The target was an SRPBCC family protein from Nocardiopsis. Its site consisted of a helix rich in lysine and arginine, together with a neighbouring strand near the N-terminus. Nothing was tested at the bench: all structures and effects on binding were computed.

Target sequence: MADITVAIDVEVPCRVAYDQWSRFEEWPDFMPDLKGLERPNDVHLRWIITVDGRPVPFDDVITQQVPGDRIAWRTADGDTGHTGLVTFRPTGESSCRITFQLTTFPEGAAEQFGDQPGVEKGRAVRILRNFKKHIESTWRPPV

Starting minibinder, of 68 residues: GVDYSEIAEYPYLLALLRDFQEDLEESGGNERIIAEYTELLQQFSPEEARIFLKAQEQFVAEYRRRHQ

Here is the predicted structure of the unmutated complex.
């Protein structure tokens, strides 16, 4: 079982960060490895992500969604995959710390996604960086 | 130029470096971009951070030479 935790500070309020994170349909616009997204319903997400140059589908189920605070999810397939948690903590009136945690279960996951050390952490860091770039370029404080 | 010999062994670091290069170019050399990527290195091992920082510094020097 592998656990990663990465964090980033964004210069937007936590509610703004949470709202943008939860609009999963917009993610292909700013996430370079994300080839596609489908939402069969309110709690299911189907991603197509590039892994080692190959498109790989992922099916996730949202297991908790607390507005302004957190989103939790897991792989829909019970045999292999991951659980994830993103939390939003205010660090100021217009600033937020986003913490991304991923627990990857060992059975099957390494063989499906590659097994090089640091790949999952590297992907998580790039996700957070691209999210920060996107939201700080699109959000503007009220005047 | 940038010496890719070490970072090429870490595809996730190379991908992050390409993100950095693109962001620096698009920003016109904004020093804030350099600082933001340097801060991300705190989340990696010391060896990974050293490898990335070396390539980052080489690219910044190349960028500055090309633009003044």
């Amino acid at each position: 079982m592998a656990d990663i935790t990465v964090a980033i500070d964004v210069e937007v309020p936590c509610r703004v960060a949470y709202d943008q994170w939860s609009r999963f349909e917009e993610w292909p616009d700013f996430m370079p490895d994300l080839k596609g997204l489908e939402r069969p319903n309110d709690v299911h997400l189907r991603w197509i992500i590039t892994v080692d140059g190959r498109p790989v589908p992922f099916d996730d189920v949202i297991t908790q969604q607390v507005p302004g605070d957190r989103i939790a999810w897991r792989t829909a397939d019970g045999d292999t995959g991951h659980t994830g948690l993103v939390t939003f903590r205010p660090t100021g009136e217009s600033s937020c710390r986003i913490t991304f945690q991923l627990t990857t279960f060992p059975e099957g996951a390494a063989e499906q996604f590659g097994d090089q050390p640091g790949v999952e952490k590297g992907r998580a860091v790039r996700i957070l960086r691209n999210f920060k770039k996107h939201i700080e370029s699109t959000w503007r404080p009220p005047v | 130029g940038v010496d890719y010999s070490e970072i090429a062994e870490y595809p996730y670091l190379l991908a992050l470096l390409r993100d950095f290069q693109e962001d620096l170019e698009e920003s016109g050399g904004n020093e804030r971009i350099i600082a933001e990527y340097t801060e991300l290195l705190q989340q990696f091992s010391p060896e990974e951070a050293r490898i990335f920082l070396k390539a980052q510094e080489q690219f910044v020097a190349e960028y500055r030479r090309r633009h003044q």

In the starting model, the binder's first helix placed Y12, A15 and L16 along the target helix, while its D19, D23 and E26 formed salt bridges with the target's basic patch of R126, R129 and K133. On the binder's second helix, E36, Y37 and L40 gathered around target R129, and Q43 reached the strand. Each mutant was compared with its parent, the best design up to that point.

When F44A was applied to the loop after the binder's second helix, predicted binding weakened greatly. The phenylalanine had rested against target K121, G122 and V125, and with alanine the binder could not be placed reliably. The ring probably filled space over the glycine that a methyl group could not reach. F44 was retained.

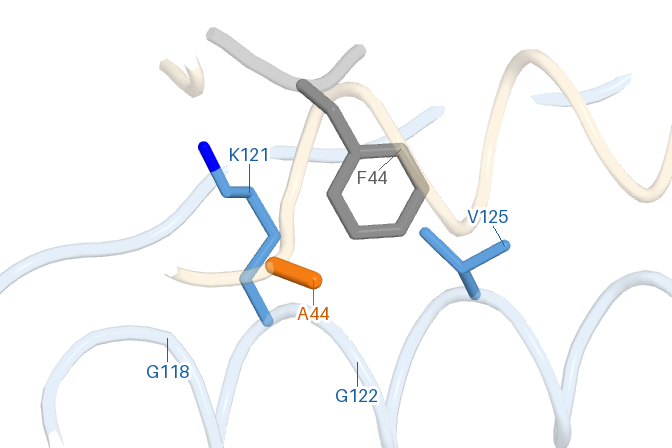
F44A overlaid on the parent's pose near target G118, K121, G122 and V125, with the old side chain gray, the new one orange and target residues blue. Throughout, dashed lines are the polar contacts of just the one model drawn; the discussion ignores those that don't recur across predictions.

The mutant carrying Y12W and D23K, both in the first helix, was predicted to fall far short of the parent and was discarded. Y12 had touched target G118, V119 and G122 and hydrogen-bonded to the P117 backbone, while D23 had paired with target R129 and K133. No dependable complex emerged. A lysine facing these positive charges would plausibly be repelled, but its effect could not be separated from the tryptophan's.

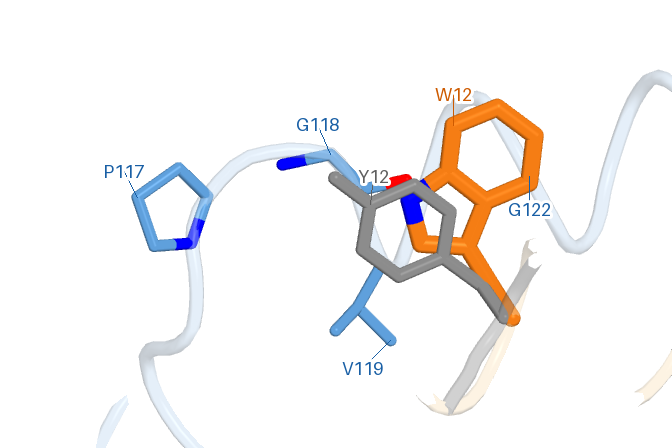
Y12W overlaid on the parent's pose beside target P117, G118, V119 and G122.

Computationally, the binder with L40M in its second helix bound less favorably than the parent, so leucine stayed. Both side chains lay against target V125 and R129. The contacts therefore did not explain the loss, although branched leucine may have fitted better than the more flexible methionine.

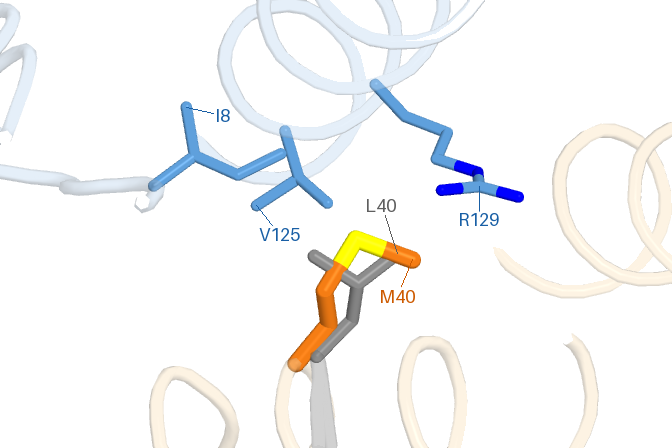
L40M with target I8, V125 and R129.

With Y37R in the second helix, modelled binding weakened, and the edit was dropped. Tyrosine had leaned on target R129 and hydrogen-bonded to it, whereas arginine brought a probably repulsive positive charge beside it. Binder D19 and E22 gained salt bridges to R129, but E36 lost its own.

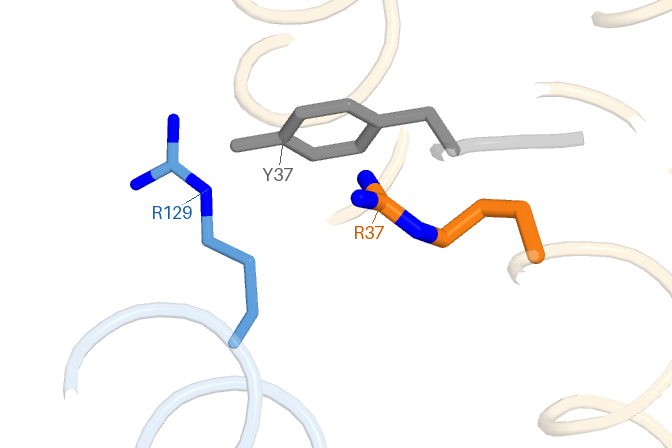
Y37R beside target R129.

The Q43H mutant, altered at the end of the second helix, outperformed the parent in predicted binding and replaced it. Histidine preserved glutamine's contact with target V6, its hydrogen bond to the A7 backbone and its main-chain hydrogen bond to K121. It also packed against target A7 and V125, suggesting that the ring filled the space between strand and helix more fully without sacrificing polar interactions.

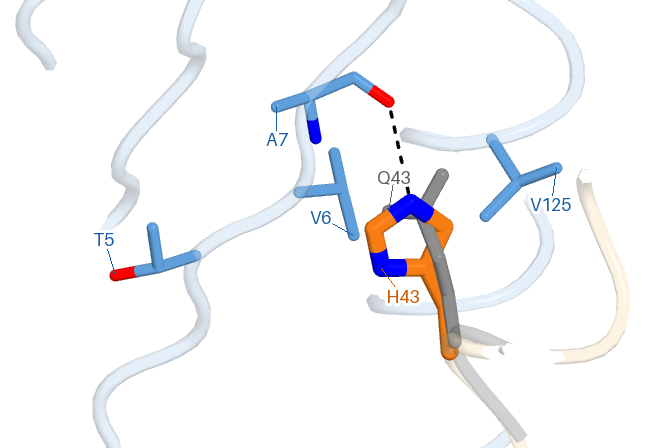
Q43H with target T5, V6, A7 and V125.

In the calculations, the binder carrying H67N bound comparably to the parent. Neither residue at this third-helix position made lasting contact with the target, consistent with a neutral result. The edit was not adopted.

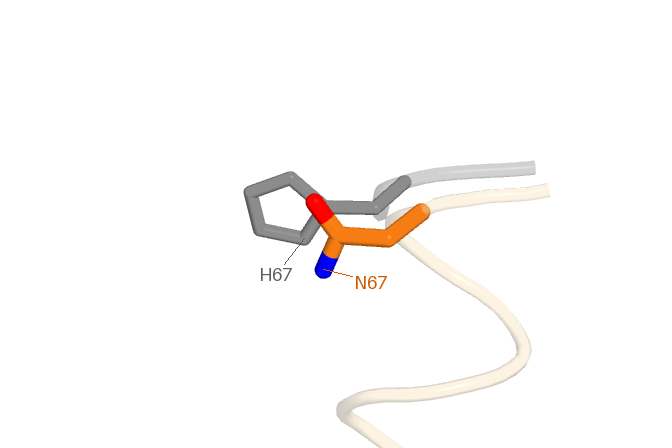
H67N, with no target residue near enough to draw.

When Y37E was introduced into the second helix, predicted binding declined, and tyrosine was kept. Glutamate formed a salt bridge with target R129 in place of tyrosine's hydrogen bond, but binder E36 lost its bridge to the same arginine. The adjacent acids may have competed for one partner, and new contacts from binder L16 and D19 did not make up the difference.

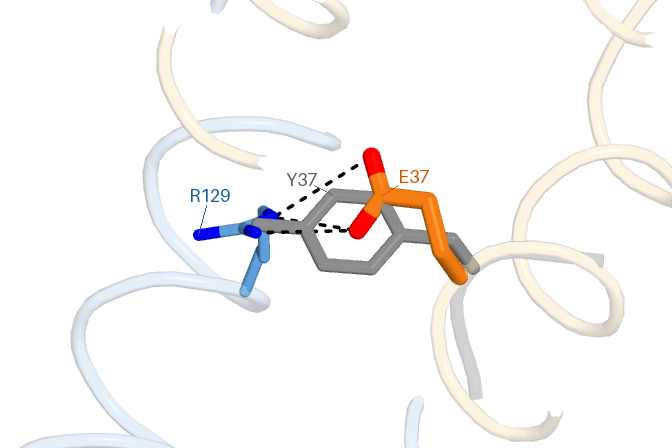
Y37E beside target R129.

A mutant combining Y12W in the first helix with E36L in the second underperformed the parent in the model and was set aside. Tryptophan still met target G118 and V119 but no longer G122. Leucine touched target I8 and K132 and removed an acid near E136, yet gave up the salt bridge to R129, against which binder Y37 and L40 also stopped packing. Either edit could have caused the decline.

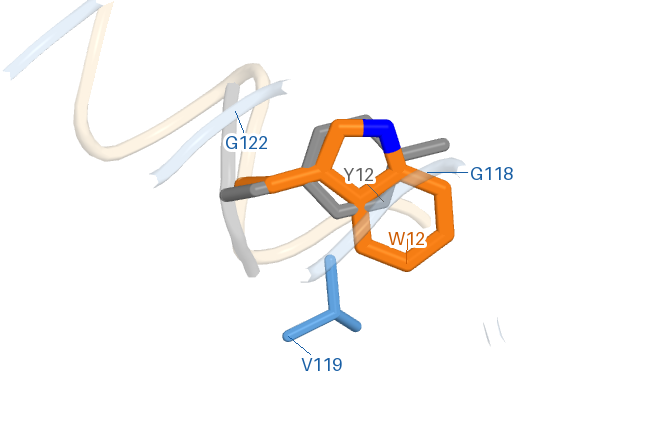
Y12W with target G118, V119 and G122.

Computationally, the I51A mutant bound more favorably than the parent, and this edit was carried forward with Q43H. Neither isoleucine nor alanine at this third-helix position engaged the target consistently, and the only interface change was that binder H43 ceased packing against target A7. The contacts did not account for the gain; a shift in how the binder's helices settled together was one possibility.

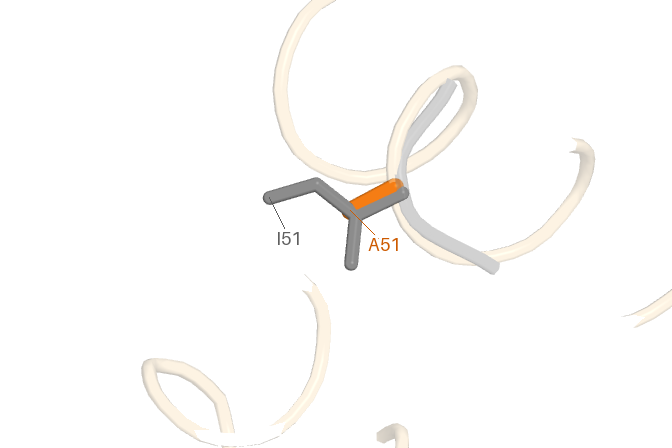
I51A, with no target residue within drawing distance.

Once H43S was applied to the second helix, predicted binding fell sharply, so histidine remained. Serine kept the main-chain hydrogen bond to target K121 and touched that residue, but lost the packing with V6 and V125 and the hydrogen bond to the A7 backbone. It was apparently too short to link the target's strand and helix.

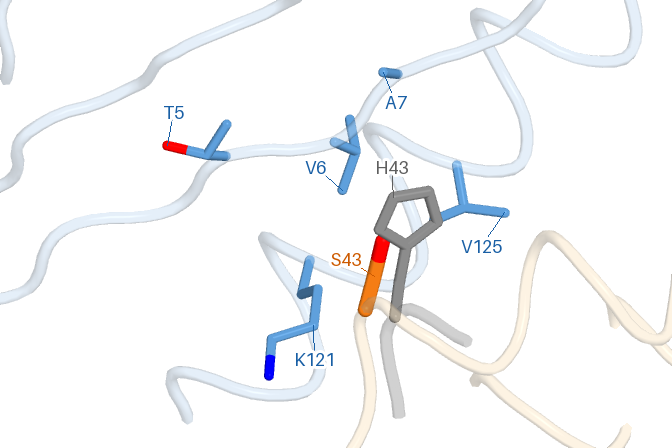
H43S with target T5, V6, A7, K121 and V125.

The mutant bearing E26H in the first helix and R32G in the second was modelled to bind much more poorly than the parent and was rejected. Histidine abandoned the salt bridge with target K133, and binder Y37 lost its hydrogen bond to target R129. R32 had only grazed target E136, but glycine could have loosened the binder's helix. Each edit's share remained unresolved.

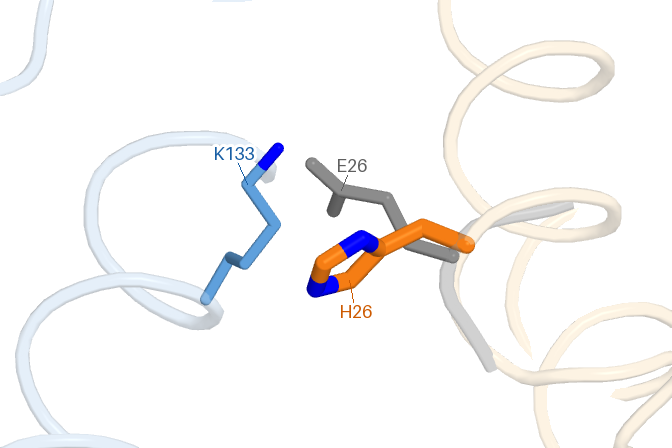
E26H near target K133.

By calculation, the binder with L16M in its first helix bound less well than the parent, which was retained. Leucine had sat against target V125, whereas methionine only skimmed V125 and R126. Hydrophobicity alone seemed insufficient here without a matching shape.

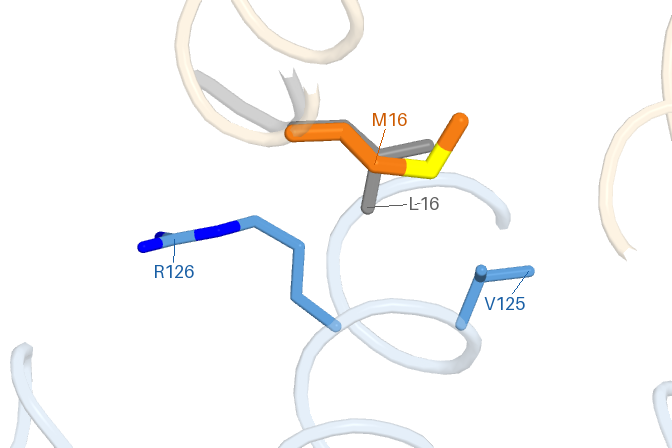
L16M with target V125 and R126.

When Q21M was made in the first helix, expected binding dropped steeply, and the edit went no further. Glutamine had made no persistent contact with the target, yet the mutant could not be positioned with confidence. No direct interaction explained this result.

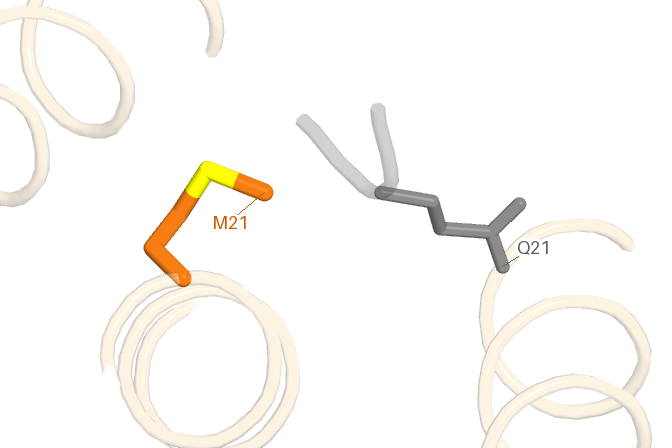
Q21M overlaid on the parent's pose, with no target residue close enough to draw.

The L40E mutant trailed the parent by a wide margin in predicted binding and was discarded. From the second helix, leucine had contacted target I8, V125 and R129. Glutamate lost I8 and formed no salt bridge with R129, while binder Y37 lost its hydrogen bond to that arginine and binder E36 its packing with target K132. A charge was probably costly in this largely nonpolar spot.

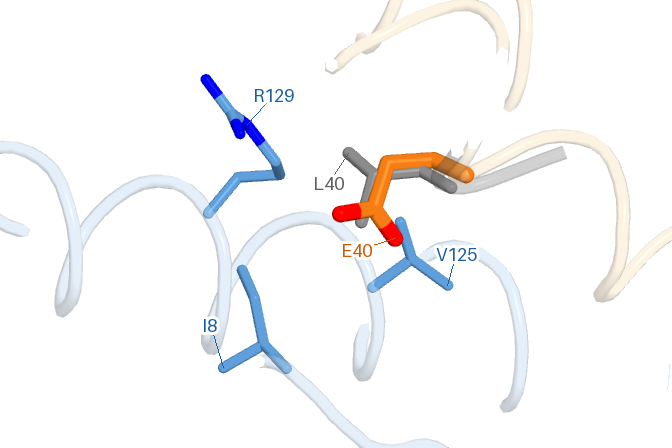
L40E with target I8, V125 and R129.

Computationally, the binder carrying Y37D and H43I, both in the second helix, bound less favorably than the parent, and neither edit was kept. Like glutamate before it, aspartate paired with target R129 while binder E36 lost that pairing. Isoleucine packed against target V6, K121 and V125 but could not make histidine's hydrogen bond to the A7 backbone. Both losses were plausible contributors.

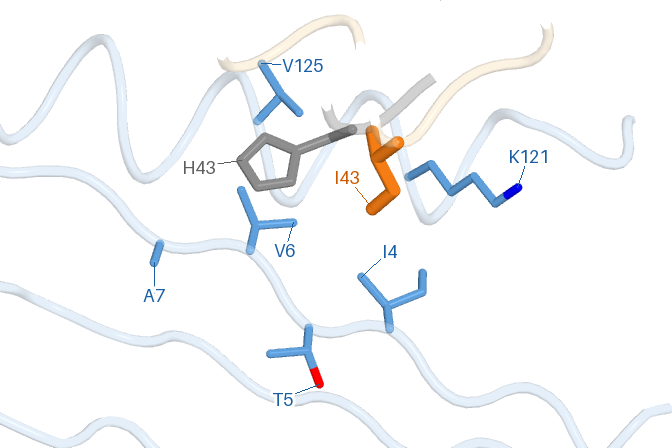
H43I with target I4, T5, V6, A7, K121 and V125.

When G1S at the N-terminus and R66E in the third helix were applied together, predicted binding strengthened, and both were adopted. Neither position held on to the target before or after, although binder D19 gained a hydrogen bond to target N130. That bond had also appeared in the poorer Y37D and H43I mutant, so it did not guarantee improvement. A more negative binder may have suited the basic site, but neither edit could be credited alone.

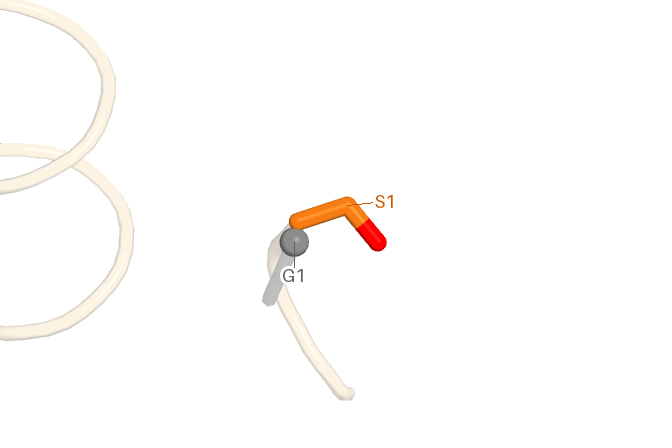
G1S, with no target residue near enough to show.

The best design overall carried G1S, Q43H, I51A and R66E. It was predicted to bind far better than the starting binder, with a confidently modelled interface.

Final sequence: SVDYSEIAEYPYLLALLRDFQEDLEESGGNERIIAEYTELLQHFSPEEARAFLKAQEQFVAEYRREHQ

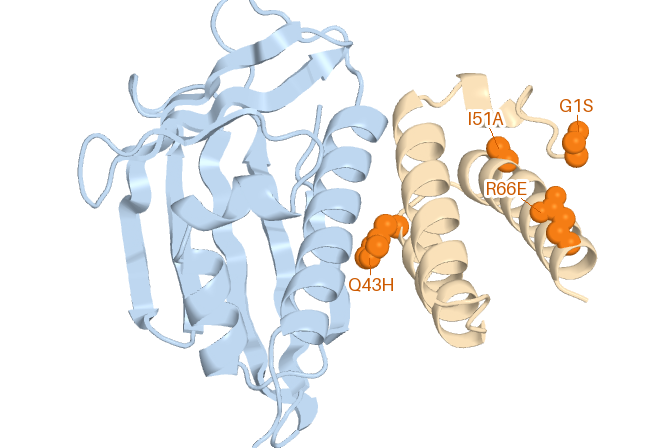
The whole final complex, with the target pale blue, the binder pale orange and side chains differing from the start as orange spheres.

Taken together, the predictions favored a closely fitted nonpolar centre around target V125, with leucines at binder positions 16 and 40 and a large ring at 44. At position 43 they preferred histidine, which both packed between strand and helix and hydrogen-bonded to the strand's backbone. Around this centre, binder Y12 covered target G118, V119 and G122, while the acids D19, D23, E26 and E36 met the basic patch, although none of these five residues was varied alone. Charge complementarity had limits, since tyrosine at position 37 suited target R129 better than glutamate did.

The predictions disfavored small side chains at binder positions 43 and 44, methionine at 16 or 40, charged replacements at 37 or 40, and the paired edits that removed acids facing the basic patch. Positions outside the interface also mattered in ways the contacts did not explain, with alanine preferred to isoleucine at 51 and glutamine strongly preferred to methionine at 21.